Engineer: The target is a BolA family transcriptional regulator from Pseudomonadota: MESNKIEQIIKDGITNCSVKVVDDGFGHYEAEVISDIFKDIGTLDRHKMVFATLGSLVGNEIHALSLKTYTEDEHSN

The starting nanobody, numbered sequentially, is: QVQLQESGGGLVQAGGSLRLSCAVSGIIISDNNMYWYRQAPGKQRELVAIIRSKGRTAYADSAKGRFTISRDNTKNTVYLQMDNLKPEDTAVYYCNALRGDDVYWGQGTQVTVSS

Modelled complex:
């Protein structure tokens, strides 16, 4: 599955976010998701929010997905 | 053991209002973050609103100013008041709770907004 399609699905499901997805070509993906919607939400719940947007793609088209989730303040430059 | 049951959906004309309810059993809503999602035909689920355990709310841009999430802790029930409804709000609306490793979904309630 193309990384850009995964980015679009996450962006459509969690508005107000910046998303970057990279892959290794073997169905393993890393996604960085930045949104202030994550304020006061623990990391496990943030990841489940992202998984909710992907639905059944996880376990089928996406063999492994590693998540990094941040608020704007948490994501330093 | 944990059950979430949505109700209050239906057919409404554009500009109208609906109030969705999510009756919850098996967990205490004031101890958990509670979520509303929606899924339109042919689309993936999108987040609509959050009410955090401490009571702070957050909304998707598509919902801001039109939708209000709230709760009644004595009834263990979460609400979504939807005002100024548009045809693009047509979807199945789902109540969601996250607890530890577990994810709980209701069966959903259909909202259809006609022009």
């Amino acid at each position: 599955m193309e990384s850009n399609k995964i980015e679009q699905i996450i962006k459509d499901g969690i508005t107000n976010c910046s998303v970057k997805v990279v892959d290794d070509g073997f169905g393993h993906y890393e996604a960085e998701v930045i949104s202030d919607i994550f304020k006061d939400i623990g990391t496990l719940d943030r990841h489940k929010m992202v998984f909710a947007t992907l639905g059944s793609l996880v376990g089928n088209e996406i063999h492994a997905l590693s998540l990094k989730t941040y608020t704007e303040d948490e994501h330093s430059n | 053991q944990v059950q979430l049951q949505e109700s209050g959906g239906g057919l409404v004309q554009a500009g109208g209002s609906l109030r969705l309810s999510c009756a919850v059993s098996g967990i205490i809503i004031s101890d958990n973050n509670m979520y509303w999602y929606r899924q339109a035909p042919g689309k993936q689920r999108e987040l609509v609103a959050i009410i955090r355990s401490k009571g702070r709310t957050a909304y998707a841009d598509s919902a801001k100013g039109r939708f209000t999430i709230s709760r009644d802790n004595t009834k263990n029930t979460v609400y979504l008041q939807m005002d100024n409804l548009k045809p693009e709000d047509t979807a199945v609306y789902y109540c969601n709770a996250l607890r530890g490793d577990d994810v709980y979904w209701g069966q959903g309630t259909q909202v259809t907004v006609s022009s």

How does it sit?

Analyst: Its framework lies against the target's I9, G13, T15, N16 and A52. CDR1 touches target M49, CDR2 reaches target I37, K39 and D40, and CDR3 meets the helix bearing D45 and K48. All structures and binding outcomes here are computed estimates, and none has been measured.

Engineer: Binder Y35 in CDR1 rests on target M49. What does Y35L do?

Analyst: It is predicted to improve binding and becomes the incumbent. Leucine keeps the M49 contact, and binder N33 gains a hydrogen bond to target D45. A smaller, nonpolar side chain may fit the methionine more comfortably.

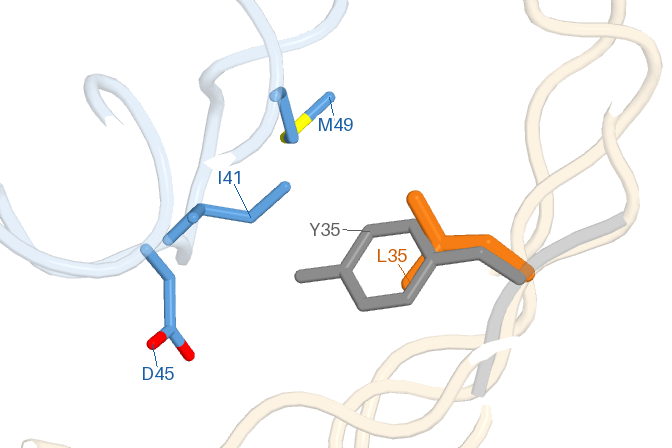
Y35L near target I41, D45 and M49, with the old side chain gray, the new one orange and target residues blue. The close-ups each come from a single predicted structure, whose polar contacts are dashed; only those that persist from model to model count as bonds in the text.

Engineer: What about I50W in CDR2, where isoleucine now sits against target I41?

Analyst: That design is predicted to bind far worse, with no reliable pose. Tryptophan is probably too bulky for this hydrophobic patch.

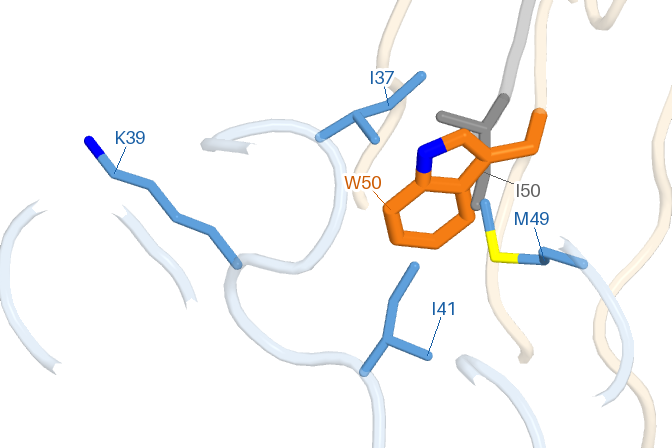
I50W beside target I37, I41 and M49.

Engineer: Consider N33K/R52W/G100R/V103H. N33 bonds to target D45, R52 to the I37 and K39 backbone, and G100's backbone to D45 and K48. V103 leans on K48.

Analyst: It is far inferior by the score, and its placement is uncertain. Larger side chains may disrupt those bonds, but no single mutation can be blamed.

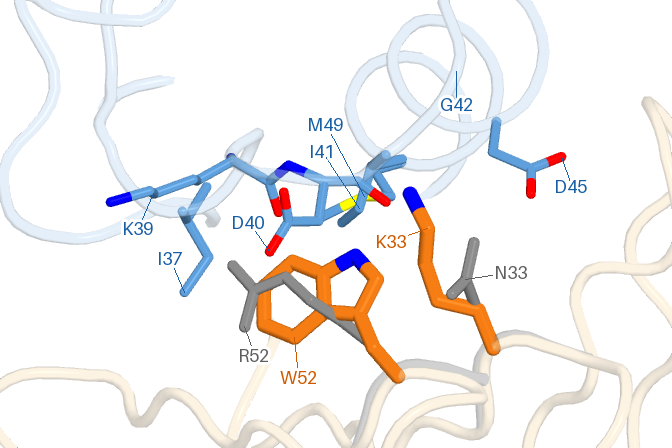
R52W and N33K laid onto the incumbent's pose, near target I37, K39 and D45.

Engineer: And N33H alone, replacing that hydrogen-bond partner of target D45?

Analyst: Predicted binding is about unchanged, so N33 stays. Histidine packs against target I41 and D45, perhaps compensating for the lost bond, while binder A60 leaves target T15.

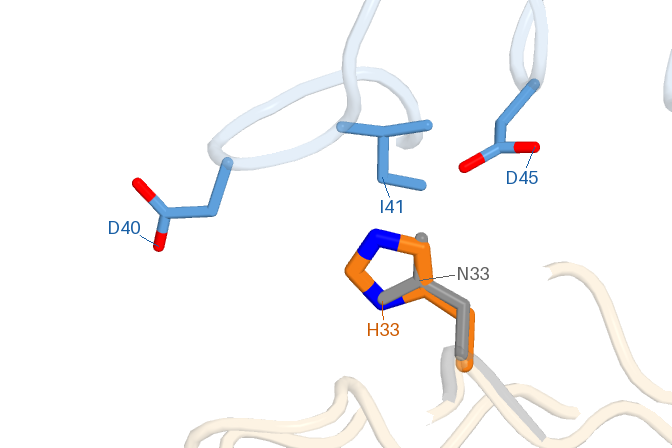
N33H with target D40, I41 and D45.

Engineer: R52 in CDR2 bonds to the target's I37 and K39 backbone and touches I41. How does R52V fare?

Analyst: It is level by the score and is not kept. Valine retains only the I41 contact, but binder I50 gains target M49 and binder R56 gains target K39. That packing may offset the missing bonds.

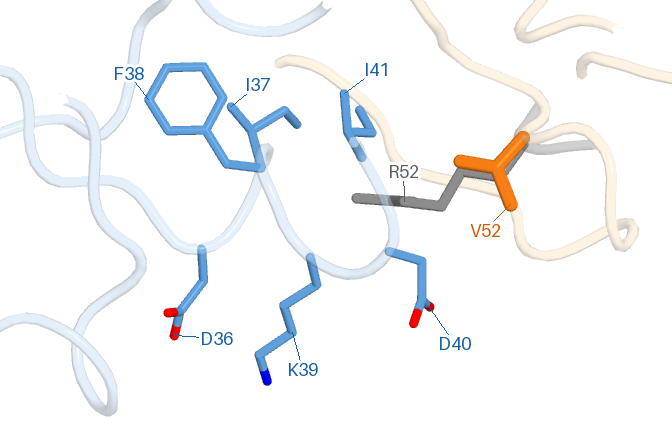
R52V near target I37, K39 and I41.

Engineer: I28 in CDR1 has no consistent target contact. What happens with I28T?

Analyst: The design is predicted to bind about as well, and the incumbent stands. Threonine makes no lasting contact either, suggesting this position matters little, although binder A60 loses target T15.

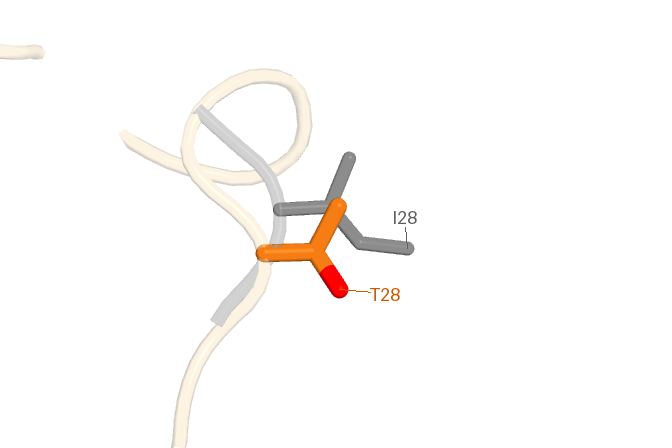
I28T, with no target residue close enough to be drawn.

Engineer: R99 in CDR3 only grazes target D45. What of R99D?

Analyst: It is superior by the score and joins L35 in the incumbent. Aspartate also just brushes D45. Binder D61 gains a hydrogen bond to target T15, while binder D102 loses its backbone bond to target K48. Extra negative charge might suit nearby K48, but the contacts don't explain the gain.

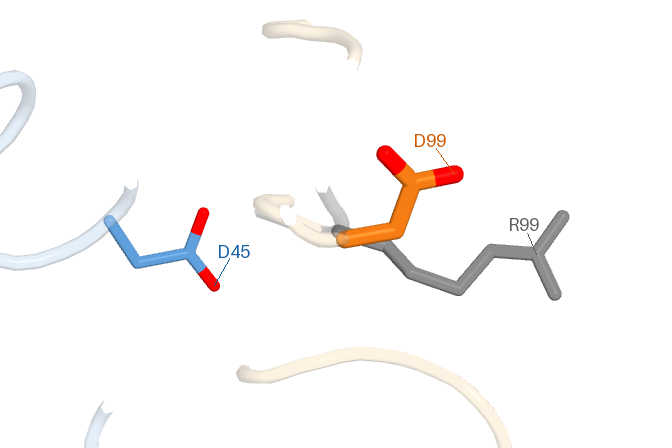
R99D beside target D45.

Engineer: Take I50P/R52P/Y59F/G100E. I50 and R52 touch target I41, R52 bonds to the I37 and K39 backbone, Y59 skims T15, and G100 bonds to D45 and K48.

Analyst: Together they are predicted to impair binding severely, leaving no dependable pose. Prolines could distort the CDR2 strand, though the other mutations may contribute.

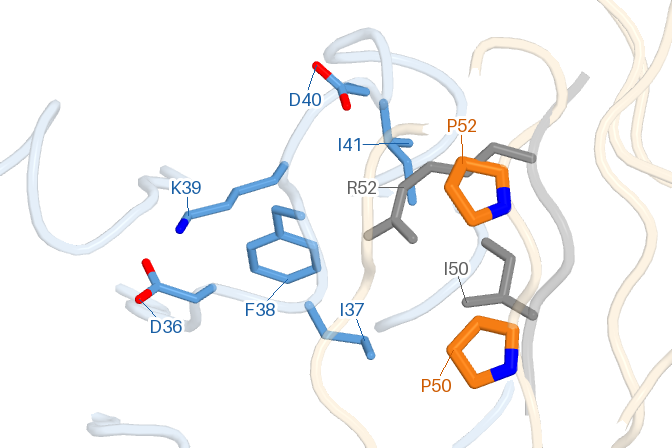
R52P and I50P laid onto the incumbent's pose, near target I37, K39 and I41.

Engineer: The backbone of D101 in CDR3 bonds to target K48. How does D101G compare?

Analyst: It is comparable by the score, so D101 remains. Glycine scarcely reaches target D45 and K48, binder G100 loses its K48 bond, and binder L98 shifts from K48 to M49. The loop apparently has more than one workable arrangement.

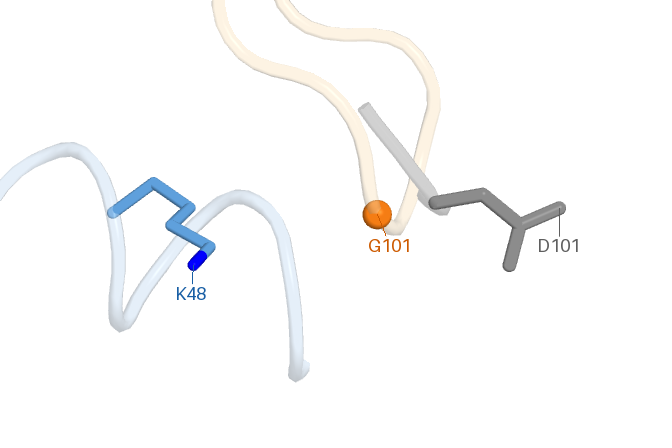
D101G next to target K48.

Engineer: And L35I, where leucine lies against target M49?

Analyst: Predicted binding hardly moves, and leucine is retained. Isoleucine still meets M49, though binder E46, D61 and G100 lose contacts with target G13, T15 and K48, respectively. Either aliphatic shape seems acceptable.

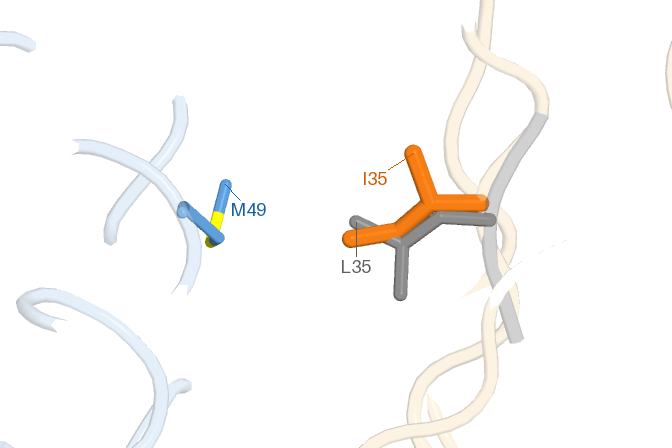
L35I against target M49.

Engineer: What about R52V/Y59L/L98K/V103L? R52 holds the target's I37 and K39 backbone, Y59 grazes T15, L98 covers D45 and K48, and V103 touches K48.

Analyst: This design is predicted to bind much worse and has no convincing pose. R52V alone is tolerated in an earlier incumbent, so suspicion falls on the others or the combination. Lysine at 98 might repel target K48.

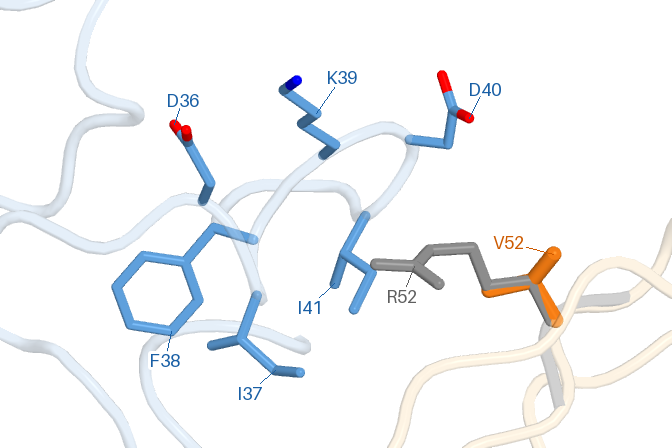
R52V laid onto the incumbent's pose, near target I37, K39 and I41.

Engineer: G100 in CDR3 bonds through its backbone to target D45 and K48. What does G100N do?

Analyst: It is inferior by the score and is dropped. Asparagine only brushes target L44 and K48. The backbone bonds to K48 move to binder D99 and D102, away from positions 100 and 101, and framework contacts with target G13 and T15 are lost. Glycine probably permits a close approach that a side chain hinders.

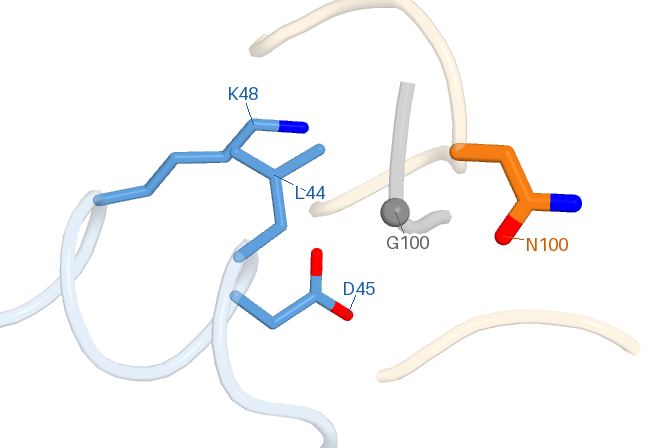
G100N near target L44, D45 and K48.

Engineer: Consider N33W/R56Y/L98F/D101Y. N33 bonds to target D45, R56 forms a salt bridge with D40, L98 rests on D45 and K48, and D101 bonds to K48.

Analyst: Predicted binding is far worse, and no pose is trustworthy. Aromatic rings may crowd this charged surface, but their separate effects are unknown.

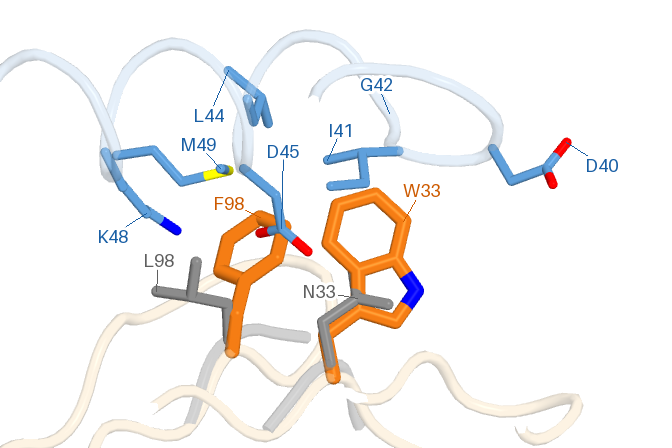
N33W and L98F laid onto the incumbent's pose, near target I41, D45 and K48.

Engineer: How about L35I/L98R/D99T/G100A? L35 meets target M49, L98 and G100 engage D45 and K48, and D99 lightly touches D45.

Analyst: By the score it is greatly inferior, without a settled pose. Since L35I alone is neutral, the CDR3 mutations are likelier causes, perhaps by placing positive charge near target K48 or restricting the loop.

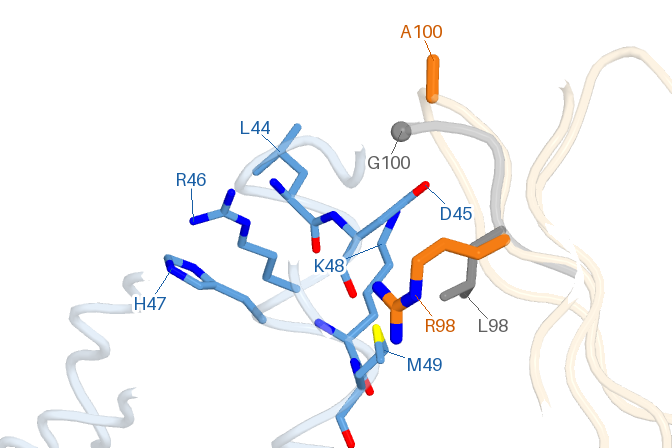
L98R and G100A laid onto the incumbent's pose, near target D45, K48 and M49.

Engineer: Take R52K/S53R/A58V/V103E. R52 bonds to the target's I37 and K39 backbone and touches I41, S53 has no regular contact, A58 grazes I37, and V103 leans on K48.

Analyst: The set is predicted to improve binding and is carried forward. K52 keeps arginine's contacts, R53 brushes target D45, V58 packs on I37, and E103 lies against K48. Binder I50 loses I41, R56 its salt bridge, and G100 its K48 bond. Fuller hydrophobic packing and an acid beside K48 could help, but the credit is shared.

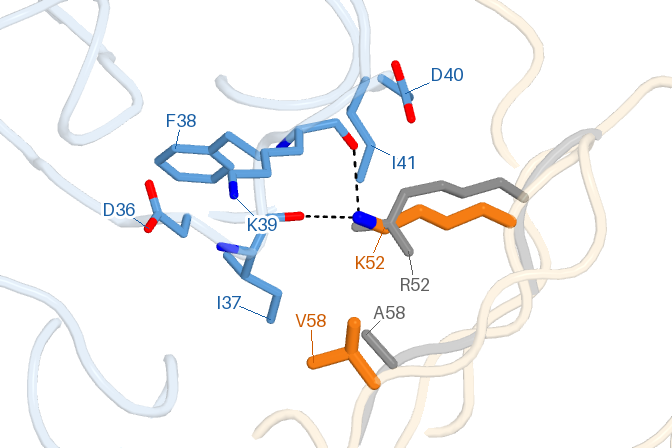
R52K and A58V near target I37, K39 and I41.

Engineer: K52 now bonds to the target's I37 and K39 backbone and touches I41. What does K52R do?

Analyst: It is predicted to impair binding sharply, with no credible pose, so lysine stays. Arginine is accommodated in earlier designs, which suggests that context matters. Its larger head may fit poorly alongside binder R53 and V58, though no contacts confirm that.

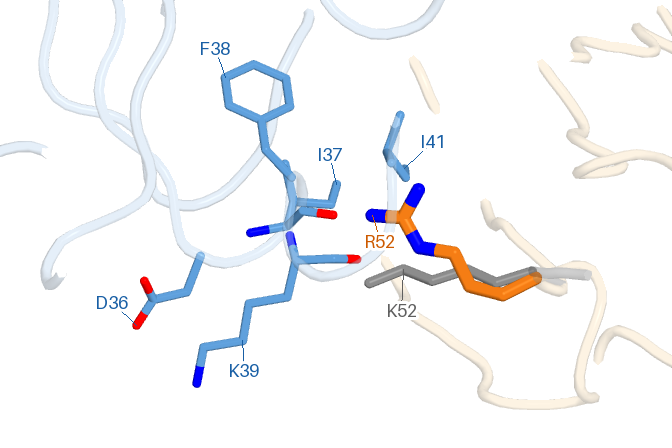
K52R laid onto the incumbent's pose, near target I37, K39 and I41.

Engineer: N33 in CDR1 still hydrogen-bonds to target D45. What about N33D?

Analyst: The design is predicted to bind far worse and cannot be placed reliably. Aspartate is similar in size but replaces a hydrogen-bond donor with a negative charge, which probably repels D45. The earlier tolerance of histidine fits that reading.

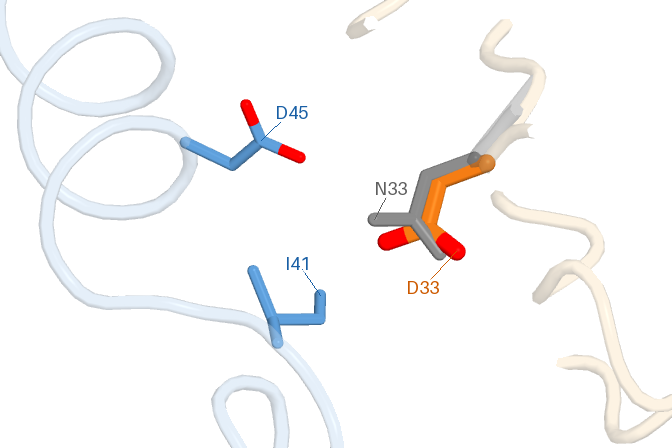
N33D laid onto the incumbent's pose, near target I41 and D45.

Engineer: Which design is best overall?

Analyst: The incumbent, Y35L/R52K/S53R/A58V/R99D/V103E, has a confidently modelled interface and is predicted to bind far better than the start: QVQLQESGGGLVQAGGSLRLSCAVSGIIISDNNMLWYRQAPGKQRELVAIIKRKGRTVYADSAKGRFTISRDNTKNTVYLQMDNLKPEDTAVYYCNALDGDDEYWGQGTQVTVSS

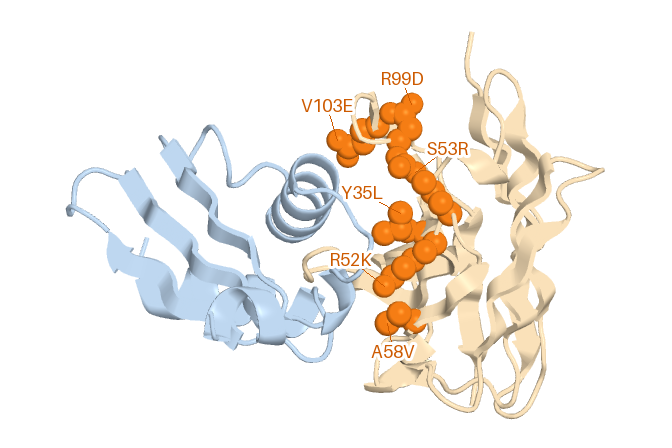
The whole final complex, target pale blue and binder pale orange, with side chains that differ from the start as orange spheres.

Engineer: What does this target want from a binder?

Analyst: The predictions favor an aliphatic residue at binder position 35 against target M49, and an uncharged partner at 33 for target D45. In CDR2, they favor lysine at 52, bonding to the target's I37 and K39 backbone, when R53 and V58 accompany it. In CDR3, they favor glycine at 100 and aspartate at 99, with L98 and E103 against target K48.

The framework holds the rest of the modelled interface, though these positions are never varied. Binder Y37, R45 and W105 meet target A52, Q44 meets I9, E46 and L47 meet G13, and D61 bonds to T15 and N16.

The predictions argue against tryptophan at 50, aspartate at 33, asparagine at 100, and arginine at 52 in the final setting. More tentatively, since the evidence comes from combined mutations, they disfavor prolines in CDR2 and bulky or positive residues at 98.